Designing a minibinder against a bacterial arylesterase

The target is a bacterial arylesterase: MKEILCFGDSNTYGLVPKENRRFSYEERWTGILSEKLKSDYHITEEGLCGRTTVFEDPFRQGRRASATLPQILESHSDTDLITLMLGTNDLKTCFRTNEKLIANGIEILIKQILQFNSRIKILLISPLLLGEKVWQKEYDPEFDIHSVEISKLLKAEYKFLSEKYKTEFLAASDFVKPSETDQEHLDREAHKIFAEALYKKLTKIF

The starting design is an 80-residue minibinder: SQEERDAAQQEGINEIRREYQQARQDSKNGKINDKQILEKLAKIIKMAKELLAEVENPEQKELIELQIEILKLVYAKFAQ

In silico complex, binder last:
Amino acid sequence: MKEILCFGDSNTYGLVPKENRRFSYEERWTGILSEKLKSDYHITEEGLCGRTTVFEDPFRQGRRASATLPQILESHSDTDLITLMLGTNDLKTCFRTNEKLIANGIEILIKQILQFNSRIKILLISPLLLGEKVWQKEYDPEFDIHSVEISKLLKAEYKFLSEKYKTEFLAASDFVKPSETDQEHLDREAHKIFAEALYKKLTKIF
Amino acid sequence: SQEERDAAQQEGINEIRREYQQARQDSKNGKINDKQILEKLAKIIKMAKELLAEVENPEQKELIELQIEILKLVYAKFAQ
Repeated sequence: MKEILCFGDSNTYGLVPKENRRFSYEERWTGILSEKLKSDYHITEEGLCGRTTVFEDPFRQGRRASATLPQILESHSDTDLITLMLGTNDLKTCFRTNEKLIANGIEILIKQILQFNSRIKILLISPLLLGEKVWQKEYDPEFDIHSVEISKLLKAEYKFLSEKYKTEFLAASDFVKPSETDQEHLDREAHKIFAEALYKKLTKIF
Repeated sequence: SQEERDAAQQEGINEIRREYQQARQDSKNGKINDKQILEKLAKIIKMAKELLAEVENPEQKELIELQIEILKLVYAKFAQ
């Protein structure tokens, strides 16, 4: 039985677009994936709304992944593969990032994983594009139009890192778009589509 | 004592966190309109600036400065 740790943000947690609630286990991609994989794999969920790679969120504690990933890895020391999908929250205006800085944040996390256990397989996942309207006050004014433009550059940067560190790679933007409802989060159908894409990827890795 | 001052300042930071998150949730849910969220954000900014003036701990200063930056960015979007 393979142990899979799904580490990410609100799109791994399964936040319902525009609502302050979580999709049920059967609705969110981690739960759908677990059902598809049956007894051959075990899914550990580590999605946290607002998680960044290396940036402190002054309104929500514990969102800096680099500060917590080592402890999470130790608590799940039998992990065979980690899915790493982060970077969307790094795009918030206050962090003043660009695609290179976000890639540096991801690289720090990759190094933490490999330093903990060099045999862990990594599936690096570049996140969704942000919706064109995400920065508008009706959606999430903590973003700006620069956030949208940088989101389009993350796939290439993450692909380069996957080659550098010889990780597996998948671009979420190849399969799913942010919901029209909030311009940022996977809706119910997108969770289903994304789970299918990950199922196909994971069965080829092992 | 310094310990007592640090704890009071941390509670101020935590209050700003709670007030901002509630205001944003109420706006998203339609419980408050644009005028009401501007009034709430202005109060939270005032709270944060007053706290920043009292804070001695460098890490708390940086955190509050970032809170103020975010609050002002959001305020500007609703004021347009």

Binder helices 1 and 3 meet a site made mostly of loops. The binder's R17, Y20, Q67 and I70 gather around target P58 and F59, while its R24, D34 and E69 form salt bridges. All structures and outcomes here are computed, and none has been confirmed by experiment. Each trial edits the binder's best design so far, the incumbent.

Trial 1. Suppose L63I and L66M were present. Would the design bind more poorly? Result: No, it is predicted to bind about as well. Both helix 3 positions rest on target P58 before and after, so this patch seems to tolerate similarly sized hydrophobic side chains. The starting design remains the incumbent.

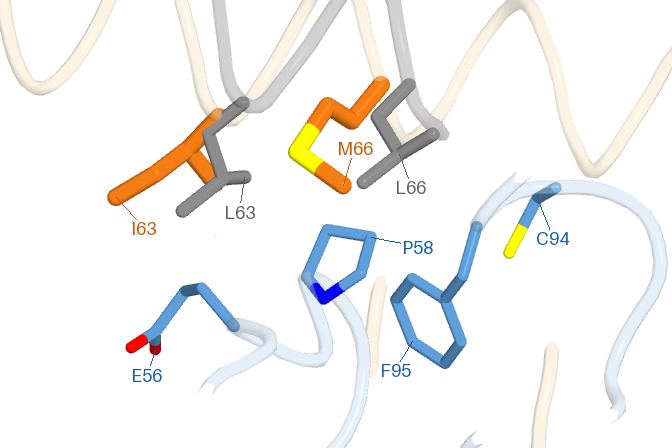
L63I and L66M near target P58 and C94, with old side chains gray, new ones orange and target residues blue. The close-ups each come from a single predicted structure, whose polar contacts are dashed; some don't hold up in repeat predictions, and the text doesn't count them.

Trial 2. How does the I45K, Q67M, I70V variant stack up against the incumbent? Result: Ahead in predicted binding, and all three edits carry forward. On helix 3, M67 gives up glutamine's hydrogen bond to the target's P58 backbone but still lies against P58 and F59, whose nonpolar rings may suit methionine. The smaller V70 leaves P58 while keeping target F59, C94 and E142. Position 45, on helix 2, makes no steady contact either way. No single edit can be credited.

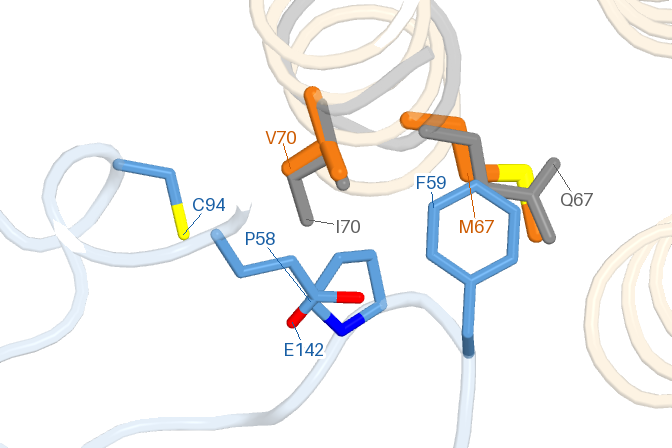
Q67M and I70V beside target P58, F59, C94 and E142.

Trial 3. Is the M67F, L73N, K77W variant an improvement? Result: No, it is a large predicted step backward, with no reliable placement on the target. In the incumbent's helix 3, M67 covers target P58 and F59, L73 touches T93, and K77 hydrogen-bonds to the backbone of W135, P141 and F143. Tryptophan probably cannot replace lysine's compact, multiple-donor tip, though all three edits may contribute.

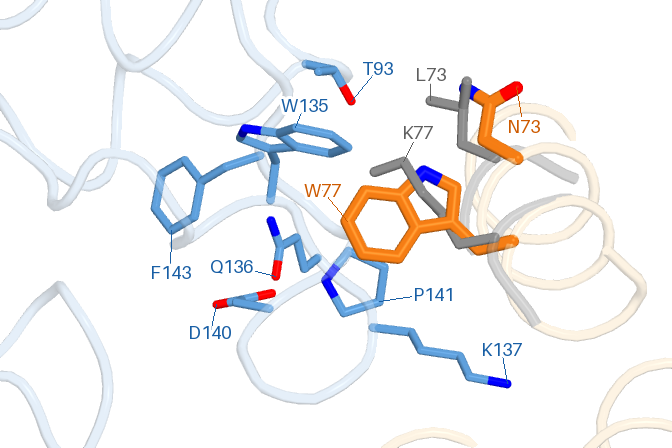
L73N and K77W near target T93, W135, P141 and F143.

Trial 4. Do L71E and F78V leave binding better or worse? Result: Much worse, by prediction. On helix 3, E71 loses leucine's contact with target F59, and V78 only grazes target K137, where phenylalanine lay against it. Binder K77 also loses its bond to the target's W135 backbone. Less hydrophobic cover is a plausible cause.

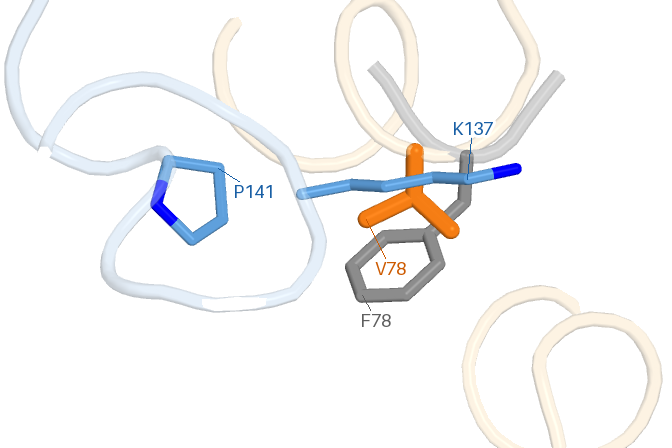
F78V beside target K137 and P141.

Trial 5. Would you keep or drop the R24H, K28L variant? Result: Drop it; predicted binding suffers. On helix 1, R24 forms salt bridges with target D140 and E142 and leans on P141, whereas the shorter, mostly neutral histidine makes no steady contact. L28 touches target K18 as lysine does, so the lost bridges are the likelier explanation.

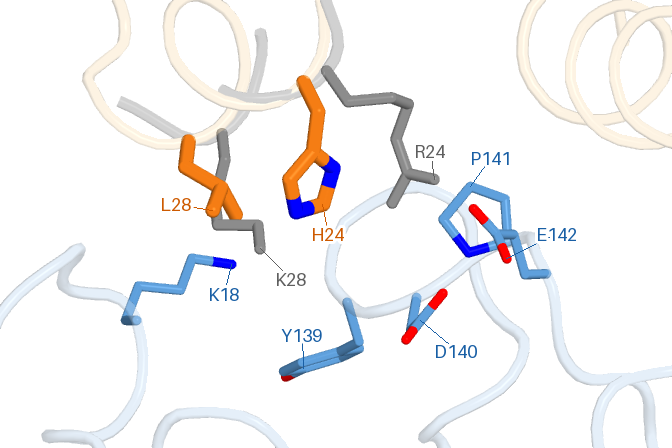
R24H and K28L near target K18, D140, P141 and E142.

Trial 6. Could you tell me whether the R17E, Y20L, D34E variant loses or gains affinity? Result: It loses a great deal of predicted affinity, and its position on the target becomes uncertain. The edits replace R17, which bonds to the target's P58 backbone; Y20, which covers F59 and bonds to E142; and D34, which pairs with K137. Neither E17 nor L20 can donate those hydrogen bonds, which may matter.

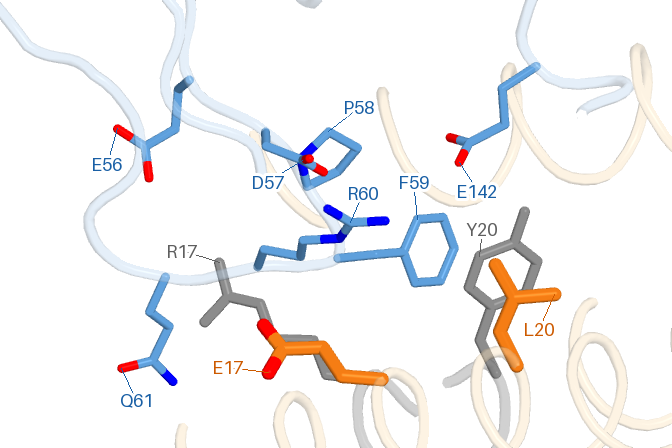
R17E and Y20L near target P58, F59, Q61 and E142.

Trial 7. Suppose R17V, D34E and F78L were present. Would the design bind more poorly? Result: Yes, far more poorly in the prediction. V17 keeps target F59 but loses Q61 and the P58 backbone bond. E34 preserves the salt bridge to target K137, and L78 touches both K137 and P141. Despite new hydrogen bonds from binder Q21 and Q80, several other contacts fade. Position 17 is the leading suspect.

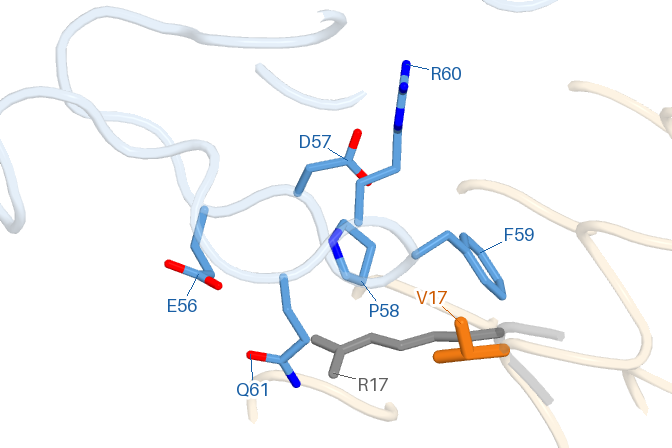
R17V beside target P58, F59 and Q61.

Trial 8. How does the I16R, V70F, F78Y variant compare with the incumbent? Result: Far behind in predicted binding, without a dependable bound arrangement. Originally I16 just brushes target F59, V70 sits among F59, C94 and E142, and F78 meets K137. A ring at 70 may overfill that space, but the edits cannot be separated.

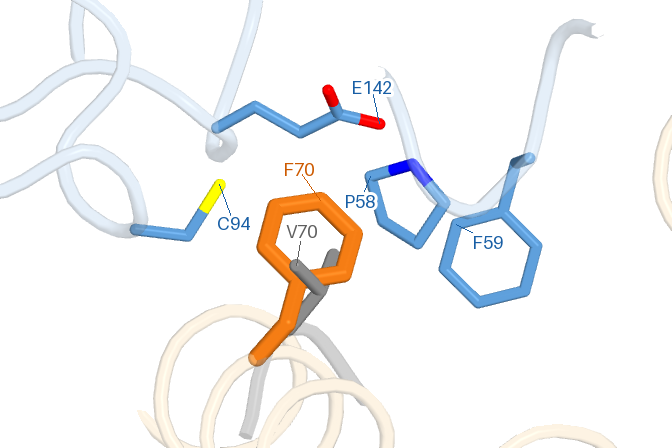
V70F, laid onto the earlier design's pose, near target F59, C94 and E142.

Trial 9. Is the Y20F, Q21M, F78N variant an improvement? Result: No, it is a predicted step backward. F20 still touches target F59 and E142 but lacks the hydroxyl that bonds to E142. M21 settles against target R60, which glutamine only skims. N78 scarcely reaches target K137, and binder K77 again loses its bond to target W135. These losses may outweigh the new contact.

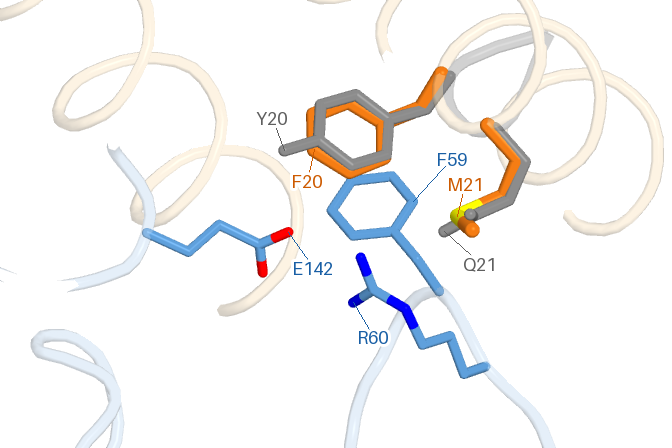
Y20F and Q21M beside target F59, R60 and E142.

Trial 10. Do D34W and L63I leave binding better or worse? Result: Worse, as modelled. On helix 2, W34 trades the salt bridge with target K137 for packing against K137 and E138, charged residues that probably prefer a polar partner. I63 stays on target P58 and was tolerated in trial 1, which points toward D34W.

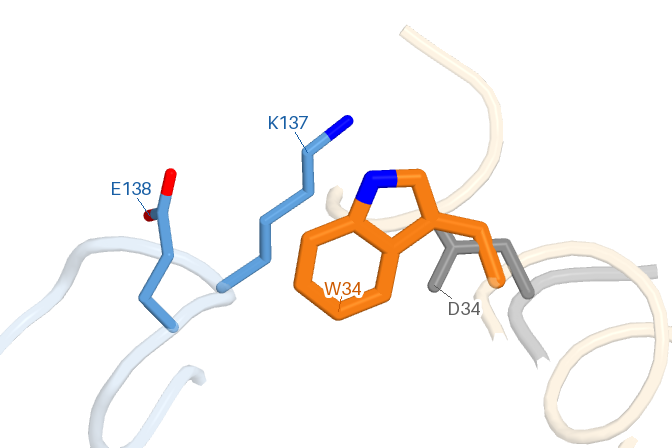
D34W beside target K137 and E138.

Trial 11. Would you keep or drop the R17Q, Q21L variant? Result: Keep it; predicted binding improves, and it becomes the incumbent. On helix 1, Q17 retains arginine's bond to the target's P58 backbone and its packing, and adds a hydrogen bond to Q61, as does binder N14. L21 rests on target R60, presumably along its nonpolar stem, where glutamine barely reaches. Either edit may help, even though binder R24 now approaches the like charge of R60.

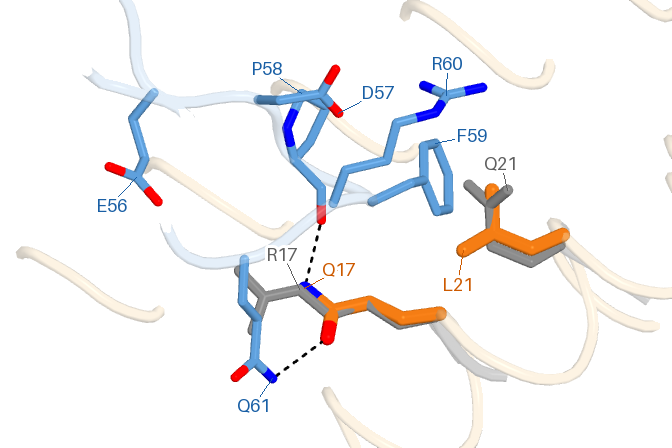
R17Q and Q21L beside target P58, F59, R60 and Q61.

Trial 12. Does the Q25L, V74R variant lose or gain affinity? Result: It loses heavily in predicted affinity. L25 touches target N20 as before. R74, on helix 3, keeps target P141 and adds a salt bridge to E142. However, binder R24 loses target D140 and nears K92, while binder Y20 and Q17 also shed contacts. The long arginine may unsettle an existing network.

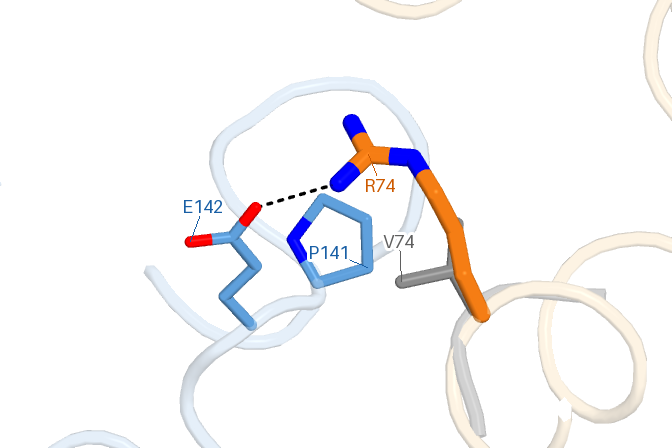
V74R beside target P141 and E142.

Trial 13. Suppose N14I, L21T and L63A were present. Would the design bind more poorly? Result: Yes, weaker binding is expected. I14 cannot make asparagine's hydrogen bond to target Q61, and binder Q17 loses its own. T21 no longer holds target R60, and A63 hardly meets P58. Each edit thins the interface, so the cost may be shared.

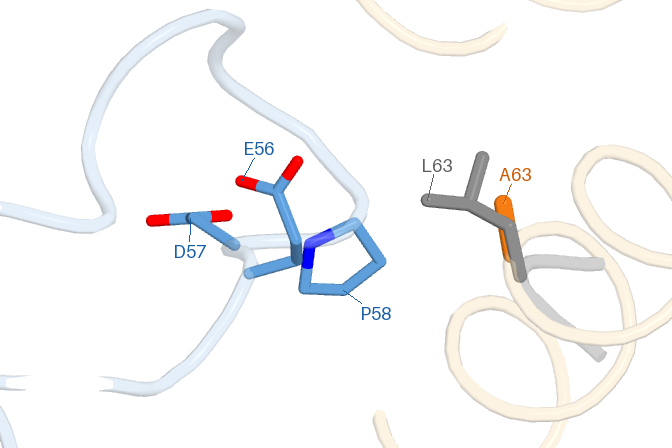
L63A near target E56, D57 and P58.

Trial 14. How does the Y20R, F78G variant stack up? Result: Far behind in predicted binding, with no trustworthy docking position. The edits remove one ring from target F59 and E142 and another from K137. Arginine may cover F59 poorly, while glycine offers no side chain and can loosen a helix.

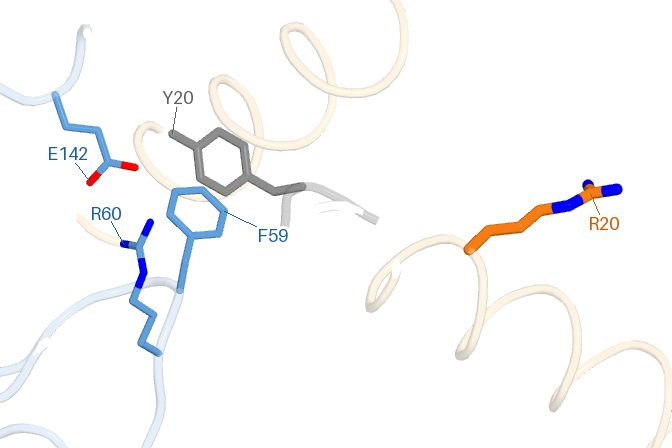
Y20R, laid onto the earlier design's pose, near target F59, R60 and E142.

Trial 15. Is the Q17E, L63I, L66M variant an improvement? Result: No, predicted binding declines. E17 keeps target F59 and Q61 but loses the P58 backbone bond, presumably because a carboxylate cannot donate to a carbonyl. I63 and M66 stay on target P58, with position 66 exchanging C94 for F95. That pair was neutral in trial 1, so suspicion falls on Q17E.

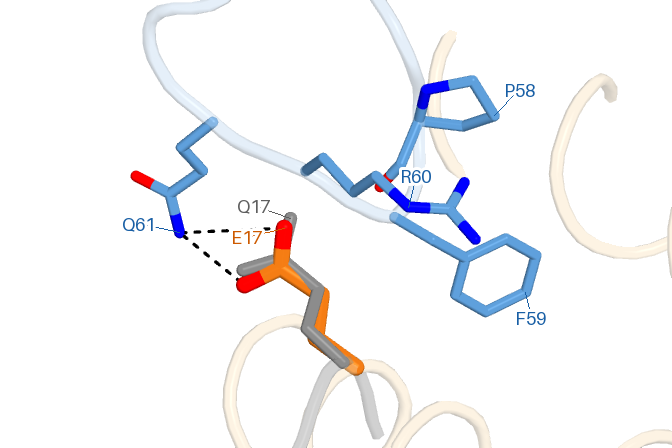
Q17E beside target P58, F59 and Q61.

Trial 16. Do L63F and M67L leave binding better or worse? Result: Worse, according to the prediction. F63 keeps target P58 and adds E56, while L67 touches P58 and F59 just as methionine does. The contacts do not explain the decline.

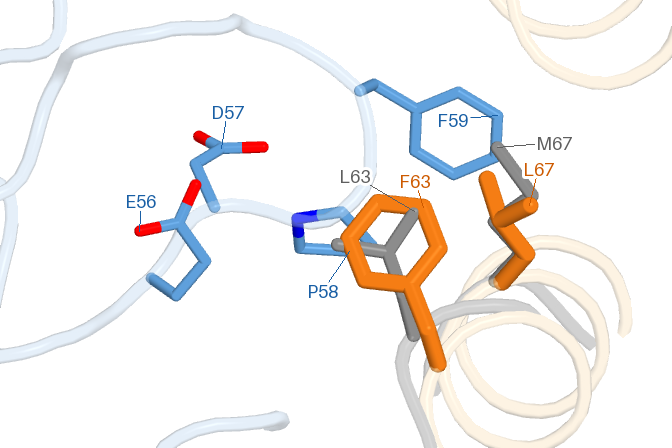
L63F and M67L near target E56, P58 and F59.

Trial 17. Would you keep or drop the Q2R, Q17E variant? Result: Drop it; predicted binding suffers badly. Position 2, early in helix 1, has no steady target contact either way. E17 again loses the bond to the target's P58 backbone, strengthening the case for a donor here. Why the loss exceeds that of trial 15 is unclear.

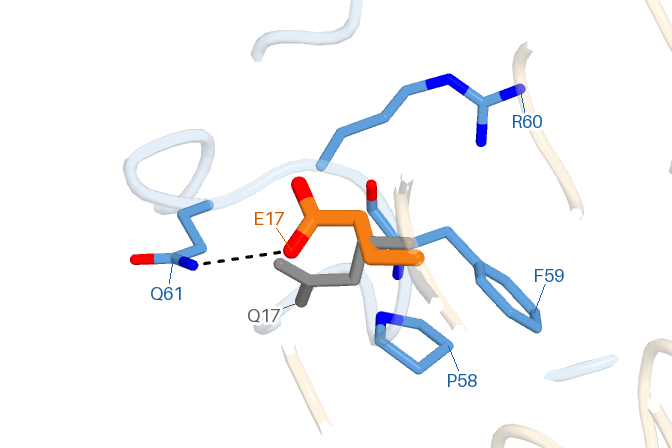
Q17E near target P58, F59, R60 and Q61.

The best design carries R17Q, Q21L, I45K, Q67M and I70V, and is predicted to bind far better than the start, with a confidently modelled interface: SQEERDAAQQEGINEIQREYLQARQDSKNGKINDKQILEKLAKIKKMAKELLAEVENPEQKELIELMIEVLKLVYAKFAQ

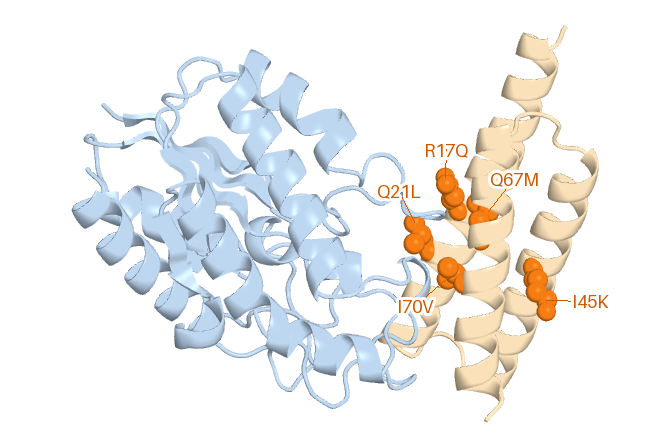
The final complex, with the target pale blue, the binder pale orange and side chains that differ from the start as orange spheres.

What does this target want? Most evidence comes from combined edits, but the predictions favor hydrophobic cover over target P58 and F59 from binder L63, L66, M67, V70 and L71, with L21 against target R60. Around that patch they favor specific polar partners: a donor such as Q17 for the target's P58 backbone, N14 for Q61, Y20 for F59 and E142, R24 for D140 and E142, an acid at 34 for K137, and K77 for the backbone of W135, P141 and F143. They also favor keeping V74 compact against target P141 and F78 against K137.

The predictions argue against glutamate at binder positions 17 and 71, rings at 63, 67 and 70, arginine at 74 and small side chains at 78. They also discourage gaining a contact at the expense of established hydrogen bonds or salt bridges.